The target was a phage-related protein from Serratia.

Target sequence: MILNINKAVNTLLSNFSISTTPLAQGQGLNERLFCEGTTSEQSYANMNLRPQGNYSIDFVLVNGTEKDKNSFMIRFSEIIEYFQVEVPHVFRNDFIIVDWIISNQDTHQDKTTGTCTGVFTLNISVIAK

Starting nanobody, numbered sequentially along its chain: EVQLVESGGGLVKPGGSLRLSCAASGFTLGWYAMAWFRQAPGKEREFVSKIKFHGRTKYADSVKGRFTISRDNAKNSLYLQMNSLRAEDTAVYYCARYDFLRDGKPDIWGQGTLVTVSS

Co-folded model of the target and the binder:
């Protein structure tokens, strides 16, 4: 079960390219979206033959752009919307999805460097197919 | 100006405890992955502990169960609680901030604080 969770997470992240959109001349990569970690547990609450896996998956979006925080908030919202659409499609490949939600959203801009950071958590409960 | 200042080092007997502090200025510490490293005389700097952005922690095998990394966002500070200290824990301890945009390597270091574990 956990190996297929990591595969699904990698698939979500692989559909993203690191942005090279126009920034100061000569800059390359200025954005990273990554999984910081996964917490897992199993439950047999329904006395089923197949256990339910409960996962908390923590994501971080970091943008070192010279863009203001408003531009980052738009980008962060686009990332959240992507997850809202794609999580069920990606996880359905290997799992029966019991429930899921995106939570713990927050953002910050470092006043010294201008670096913007966004966080969110995917909580998802699944049964292996 | 981005700065990390460690404190709390000193002389302690084997089996004793010590709490290191790292005060951050010029950035909000809770929005970065932060770590402790140490360097014993004649050795390379080695990883001790990391606290990630969501609060997840990682420890070197040599300190697991004895050391605890934490942070206090209100004080903009990072801590290392060191229990059951051993002679081999003698080192200069460094606070570090990670740069996620450049492959997640530390980009800011403190000056270090000396911990000596001796009878």
């Amino acid at each position: 079960m956990i190996l297929n969770i990591n595969k699904a997470v990698n698939t979500l992240l692989s559909n993203f390219s690191i942005s090279t959109t126009p920034l100061a001349q000569g800059q390359g990569l200025n954005e990273r979206l990554f999984c910081e970690g996964t917490t897992s547990e199993q439950s047999y609450a329904n006395m089923n033959l197949r256990p339910q896996g409960n996962y908390s998956i923590d994501f971080v979006l970091v943008n070192g752009t010279e863009k203001d925080k408003n531009s980052f908030m738009i980008r962060f919202s686009e990332i959240i919307e992507y997850f809202q659409v794609e999580v069920p499609h990606v996880f359905r490949n290997d799992f029966i999805i019991v429930d899921w939600i995106i939570s713990n959203q927050d953002t910050h801009q470092d006043k010294t460097t201008g670096t913007c950071t966004g966080v969110f958590t995917l909580n998802i409960s699944v049964i292996a197919k | 100006e981005v700065q990390l200042v460690e404190s709390g080092g000193g002389l302690v007997k084997p089996g004793g405890s010590l709490r290191l502090s790292c005060a951050a200025s010029g950035f909000t510490l809770g929005w970065y992955a932060m770590a402790w490293f140490r360097q014993a005389p004649g050795k390379e700097r080695e990883f001790v502990s990391k606290i990630k952005f969501h609060g997840r922690t990682k420890y070197a095998d040599s300190v697991k169960g004895r050391f605890t990394i934490s942070r206090d966002n209100a004080k903009n500070s990072l801590y290392l609680q060191m229990n059951s200290l051993r002679a081999e824990d003698t080192a200069v301890y460094y606070c570090a901030r990670y740069d996620f945009l450049r492959d997640g390597k530390p980009d800011i270091w403190g000056q270090g604080t000396l911990v000596t574990v001796s009878s």

All structures and changes in binding described here were predicted by computation, and none was checked by experiment.

## Round 1: position 54

Replacing histidine 54 with arginine in the binder's CDR2 loop was predicted to weaken binding. His54 had made a backbone hydrogen bond to target Glu36 and rested against Asp58 and Val119. The arginine variant could not be placed reliably on the target, so its contacts offered no explanation.

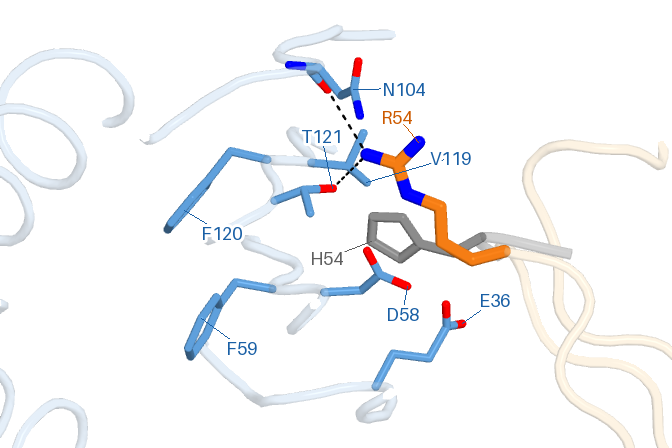
Histidine 54 (gray) to arginine (orange), with target residues including Glu36, Asp58 and Val119 in blue. Dashes in these pictures mark polar contacts in a single prediction; only those that persist from model to model count as bonds in the text.

## Round 2: position 54

The modelled interaction also became weaker on changing binder histidine 54 to asparagine. Asparagine retains some of histidine's hydrogen-bonding ability but lacks its ring. Again no dependable binding geometry emerged, leaving the cause uncertain, and the starting design remained the incumbent.

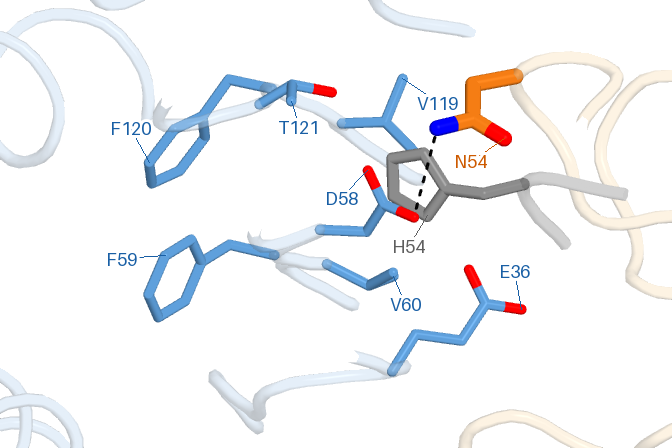
Histidine 54 to asparagine, beside target Glu36, Asp58 and Val119.

## Round 3: position 52

Changing lysine 52 to glycine in CDR2 had a positive predicted effect, and the variant became the incumbent. Lys52 had leaned on target Glu36 and hydrogen-bonded to its backbone, whereas glycine hardly reached it. Removing the side chain may have relieved crowding or let the loop settle more comfortably, outweighing the lost contacts.

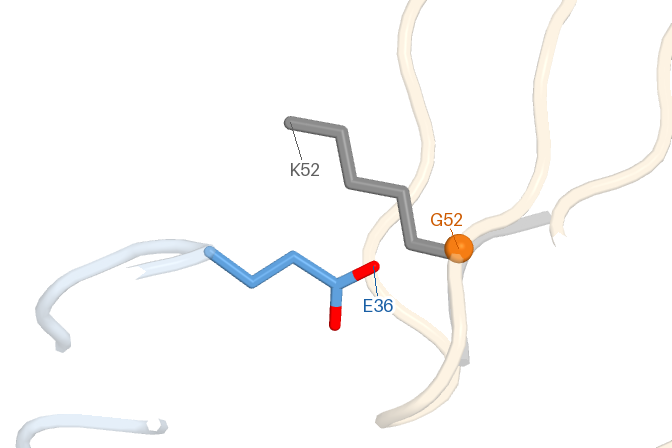
Lysine 52 to glycine, next to target Glu36.

## Round 4: position 100

In CDR3, phenylalanine 100 to tyrosine was predicted to strengthen binding and was carried forward. Both rings lay against target Phe34, although this model lacked the earlier backbone hydrogen bond to target Arg32. The new hydroxyl found no target partner. Binder Phe53 now also reached Phe34, so the benefit may have come from better aromatic packing.

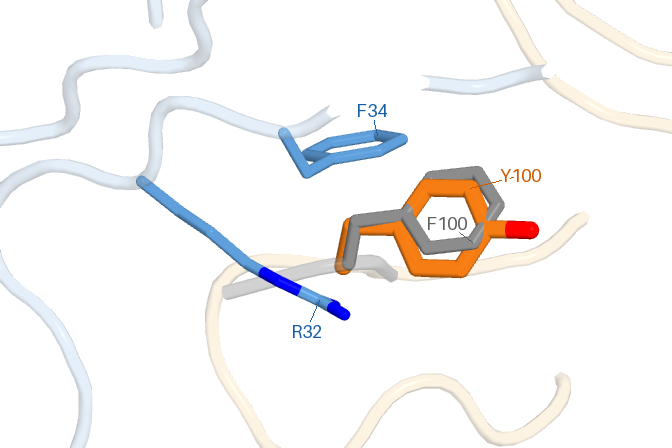
Phenylalanine 100 to tyrosine, with target Arg32 and Phe34.

## Round 5: position 54

By the model, histidine 54 to leucine made the nanobody far less likely to bind. In the incumbent, His54 hydrogen-bonded to target Glu36 and the backbone of Phe59. Leucine still touched Asp58 and Val119 but made none of these bonds, and binder Phe53 and Arg56 lost their packing against target Phe34 and Glu36, respectively. Hydrophobic bulk apparently could not substitute for a polar ring.

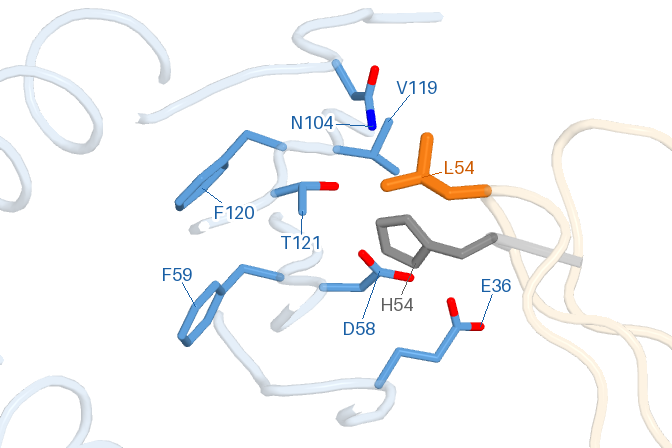
Histidine 54 to leucine, among target Glu36, Asp58, Phe59 and Val119.

## Round 6: position 31

The CDR1 replacement tryptophan 31 to phenylalanine made the modelled interaction much weaker. The broad indole had covered target Asp106, Thr107, His108, Thr117 and Val119. Phenylalanine reached only His108, with which binder Thr28 lost contact. The smaller ring probably covered too little of these strands.

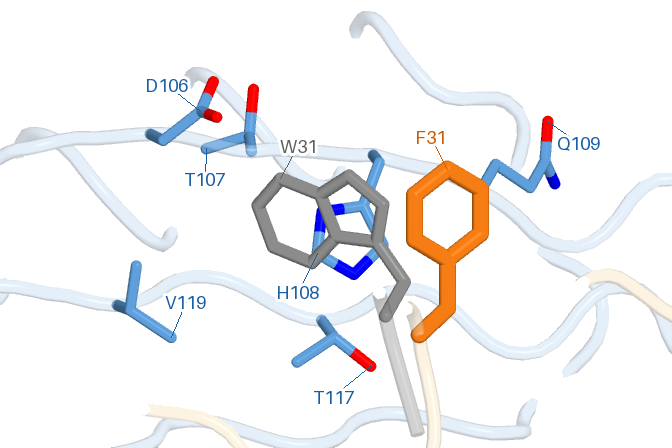
Tryptophan 31 to phenylalanine, facing target Asp106, His108, Thr117 and Val119.

## Round 7: position 32

The predicted effect of tyrosine 32 to isoleucine, also in CDR1, was strongly negative. Tyr32 had hydrogen-bonded to target Asp110, while isoleucine made no lasting contact. Binder Arg56 also lost its bond to the backbone of target Gly37. New contacts from binder Thr28, Phe53 and Arg56 to target Asp110, Val62 and Asp58, respectively, evidently did not compensate.

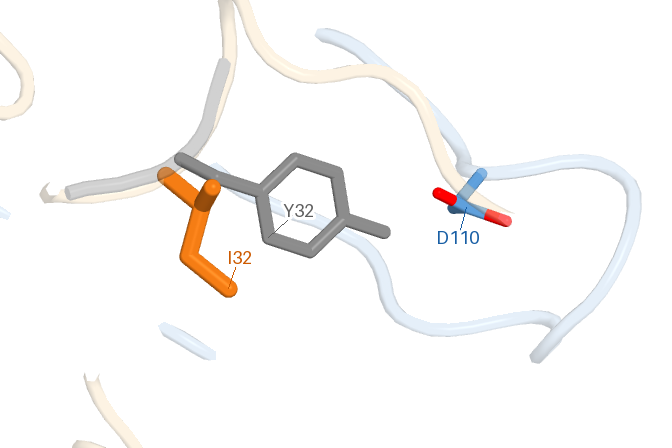
Tyrosine 32 to isoleucine, near target Asp110.

## Round 8: position 52

Changing binder glycine 52 to alanine was predicted to weaken binding greatly. Alanine pressed against target Glu36, which glycine had only grazed. Binder Phe53 lost its packing against target Phe34 and Glu36 while gaining Val119, and binder Thr28 left target His108. Despite new hydrogen bonds from binder Arg56 and Tyr100, even a methyl group here seemed to disturb the fit.

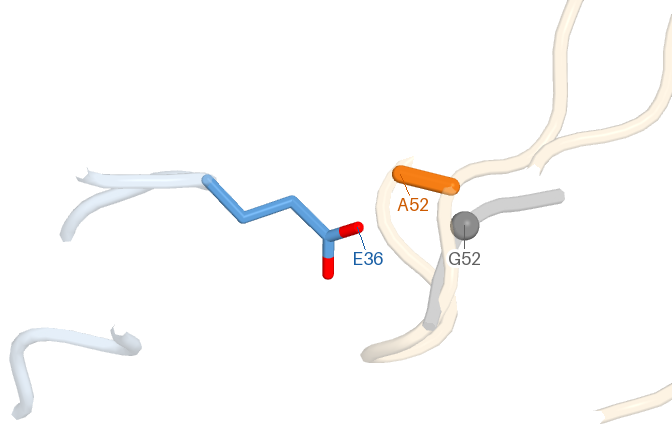
Glycine 52 to alanine, beside target Glu36.

## Round 9: position 32

With binder tyrosine 32 changed to asparagine, the modelled interaction grew stronger, giving a new incumbent. Like isoleucine, asparagine gave up the bond to target Asp110 and had no persistent contact, so its own contacts did not explain the opposite outcome. Both variants also brought binder Phe53 against target Val62. One difference was a new hydrogen bond from binder Thr28 to target His108, which suggested an indirect benefit through CDR1. Binder His54 meanwhile exchanged a hydrogen bond to target Glu36 for packing.

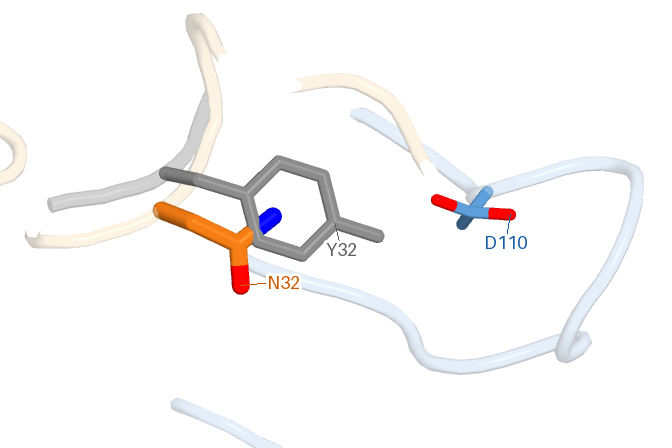
Tyrosine 32 to asparagine, near target Asp110.

## Round 10: position 52

Glycine 52 to phenylalanine left the nanobody much less likely to bind, according to the model. The ring lay against target Glu36, and neighboring binder Phe53 lost contact with target Val62. Lysine, alanine and phenylalanine had all packed against Glu36 and all fared worse than glycine, consistent with a need for space or backbone freedom.

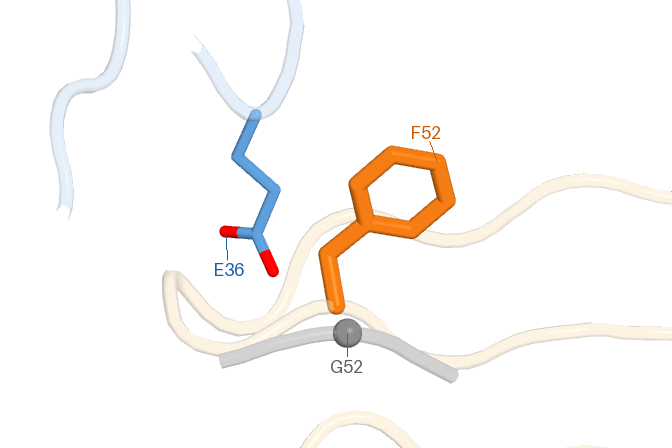
Glycine 52 to phenylalanine, beside target Glu36.

## Round 11: position 31

Repeated on the current incumbent, tryptophan 31 to phenylalanine again weakened predicted binding, though less severely. This time the ring kept target Asp106, Thr107, His108 and Thr117, losing only Val119. The fuller coverage may explain the milder penalty.

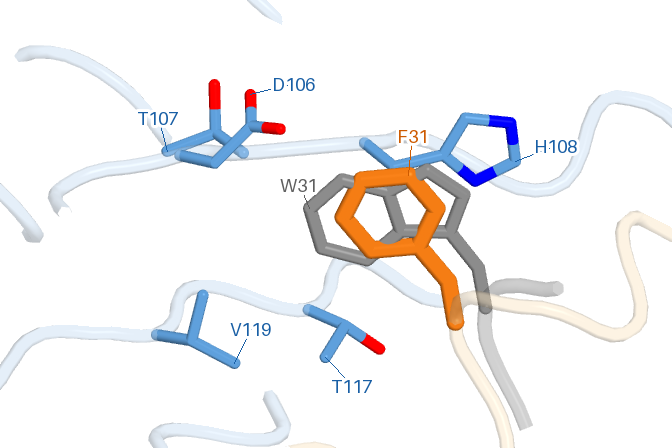
Tryptophan 31 to phenylalanine, with target Asp106, Thr107, His108, Thr117 and Val119.

## Round 12: position 102

Arginine 102 to lysine in CDR3 left predicted binding essentially unchanged, and the incumbent was retained. Arginine had only brushed target Arg32, and lysine similarly skimmed Gly28. The replacement preserved the positive charge at a position with apparently little contact to lose.

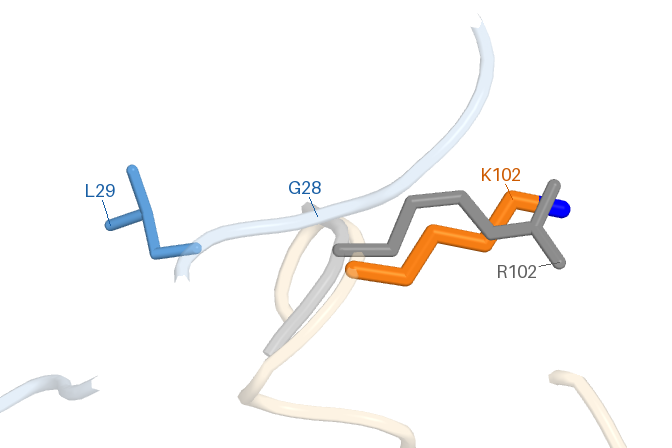
Arginine 102 to lysine, near target Gly28 and Leu29.

## Round 13: position 53

A large loss in predicted binding followed the CDR2 replacement phenylalanine 53 to serine. The ring had nestled among target Phe34, Glu36, Val60, Val62 and Thr117. Serine kept the backbone hydrogen bond to Glu36 and added another through its side chain, while binder His54 and Tyr100 also gained hydrogen bonds. These polar gains apparently could not repay the uncovering of a largely hydrophobic patch.

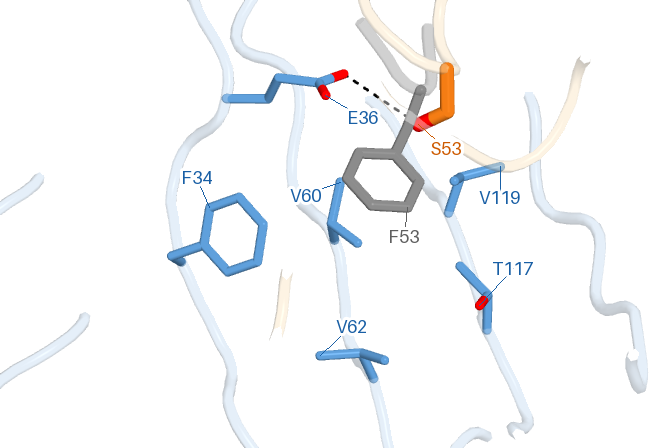
Phenylalanine 53 to serine, among target Phe34, Glu36, Val60 and Val62.

## Round 14: position 31

Changing binder tryptophan 31 to leucine had a strongly negative predicted effect. Leucine touched target His108 and Asp110 but abandoned the rest of the indole's footprint. Binder Thr28 also lost its hold on His108, and binder His54 its packing against target Glu36. As with phenylalanine, a smaller side chain seemed unable to span the surface.

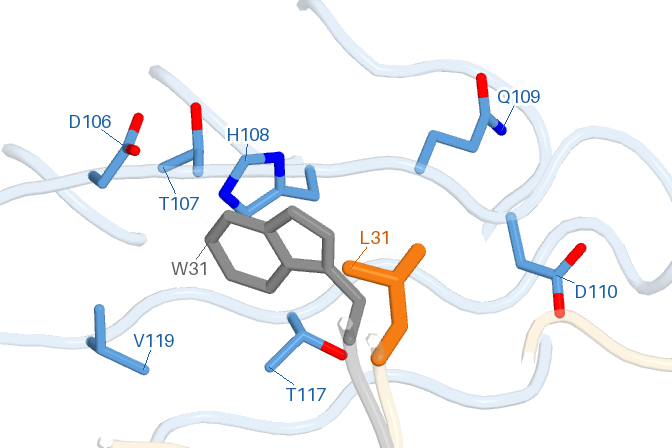
Tryptophan 31 to leucine, facing target Asp106, His108, Asp110 and Val119.

## Round 15: position 56

Arginine 56 to isoleucine in CDR2 sharply weakened the modelled interaction. Arg56 had stretched along target Glu36, Gly37 and Thr38, hydrogen-bonded to Thr39 and the Gly37 backbone, and formed a salt bridge with Asp58. Isoleucine retained only packing against Gly37, presumably because it lacked the necessary reach, charge and hydrogen-bond donors.

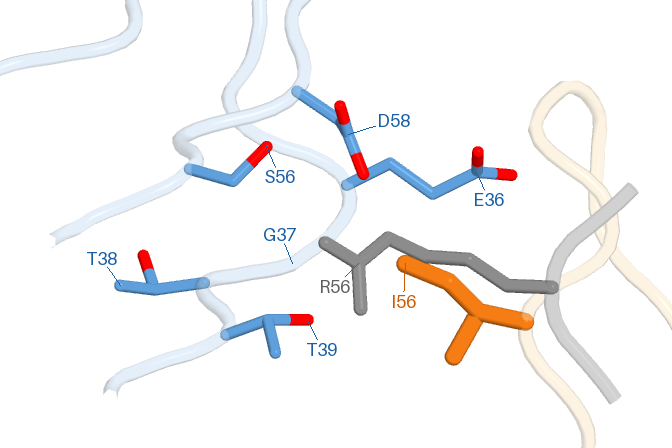
Arginine 56 to isoleucine, with target Gly37, Thr38, Thr39 and Asp58.

## The resulting design

The highest-ranked variant combined lysine 52 to glycine, phenylalanine 100 to tyrosine and tyrosine 32 to asparagine. It was predicted to bind far better than the starting design, with moderate confidence in the modelled interface.

Final sequence: EVQLVESGGGLVKPGGSLRLSCAASGFTLGWNAMAWFRQAPGKEREFVSKIGFHGRTKYADSVKGRFTISRDNAKNSLYLQMNSLRAEDTAVYYCARYDYLRDGKPDIWGQGTLVTVSS

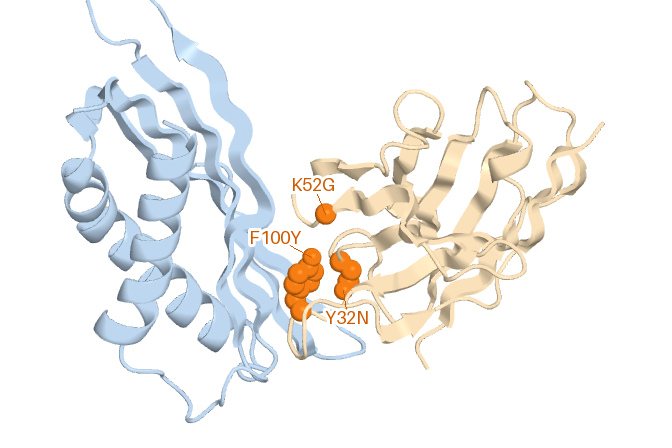
The final complex, with the target in pale blue, the binder in pale orange and side chains that differ from the start as orange spheres.

## What the predictions favored

The predictions favored an interface carried by binder Trp31, Phe53, His54 and Arg56. Position 31 called for a broad aromatic ring across the target strands bearing His108 and Val119, and position 53 for a hydrophobic ring over target Phe34, Val60 and Val62. Histidine's polar ring suited position 54, beside target Glu36 and Phe59, while position 56 favored a long, positive side chain reaching target Thr39 and Asp58.

Around this core, the models preferred glycine at binder position 52, tyrosine at 100 and asparagine at 32, the last for unclear reasons. Position 102 accepted either arginine or lysine. The predictions argued against adding a side chain at 52, placing isoleucine at 32, shrinking the aromatic residues at 31 and 53, or trading the polar contacts at 54 and 56 for aliphatic bulk.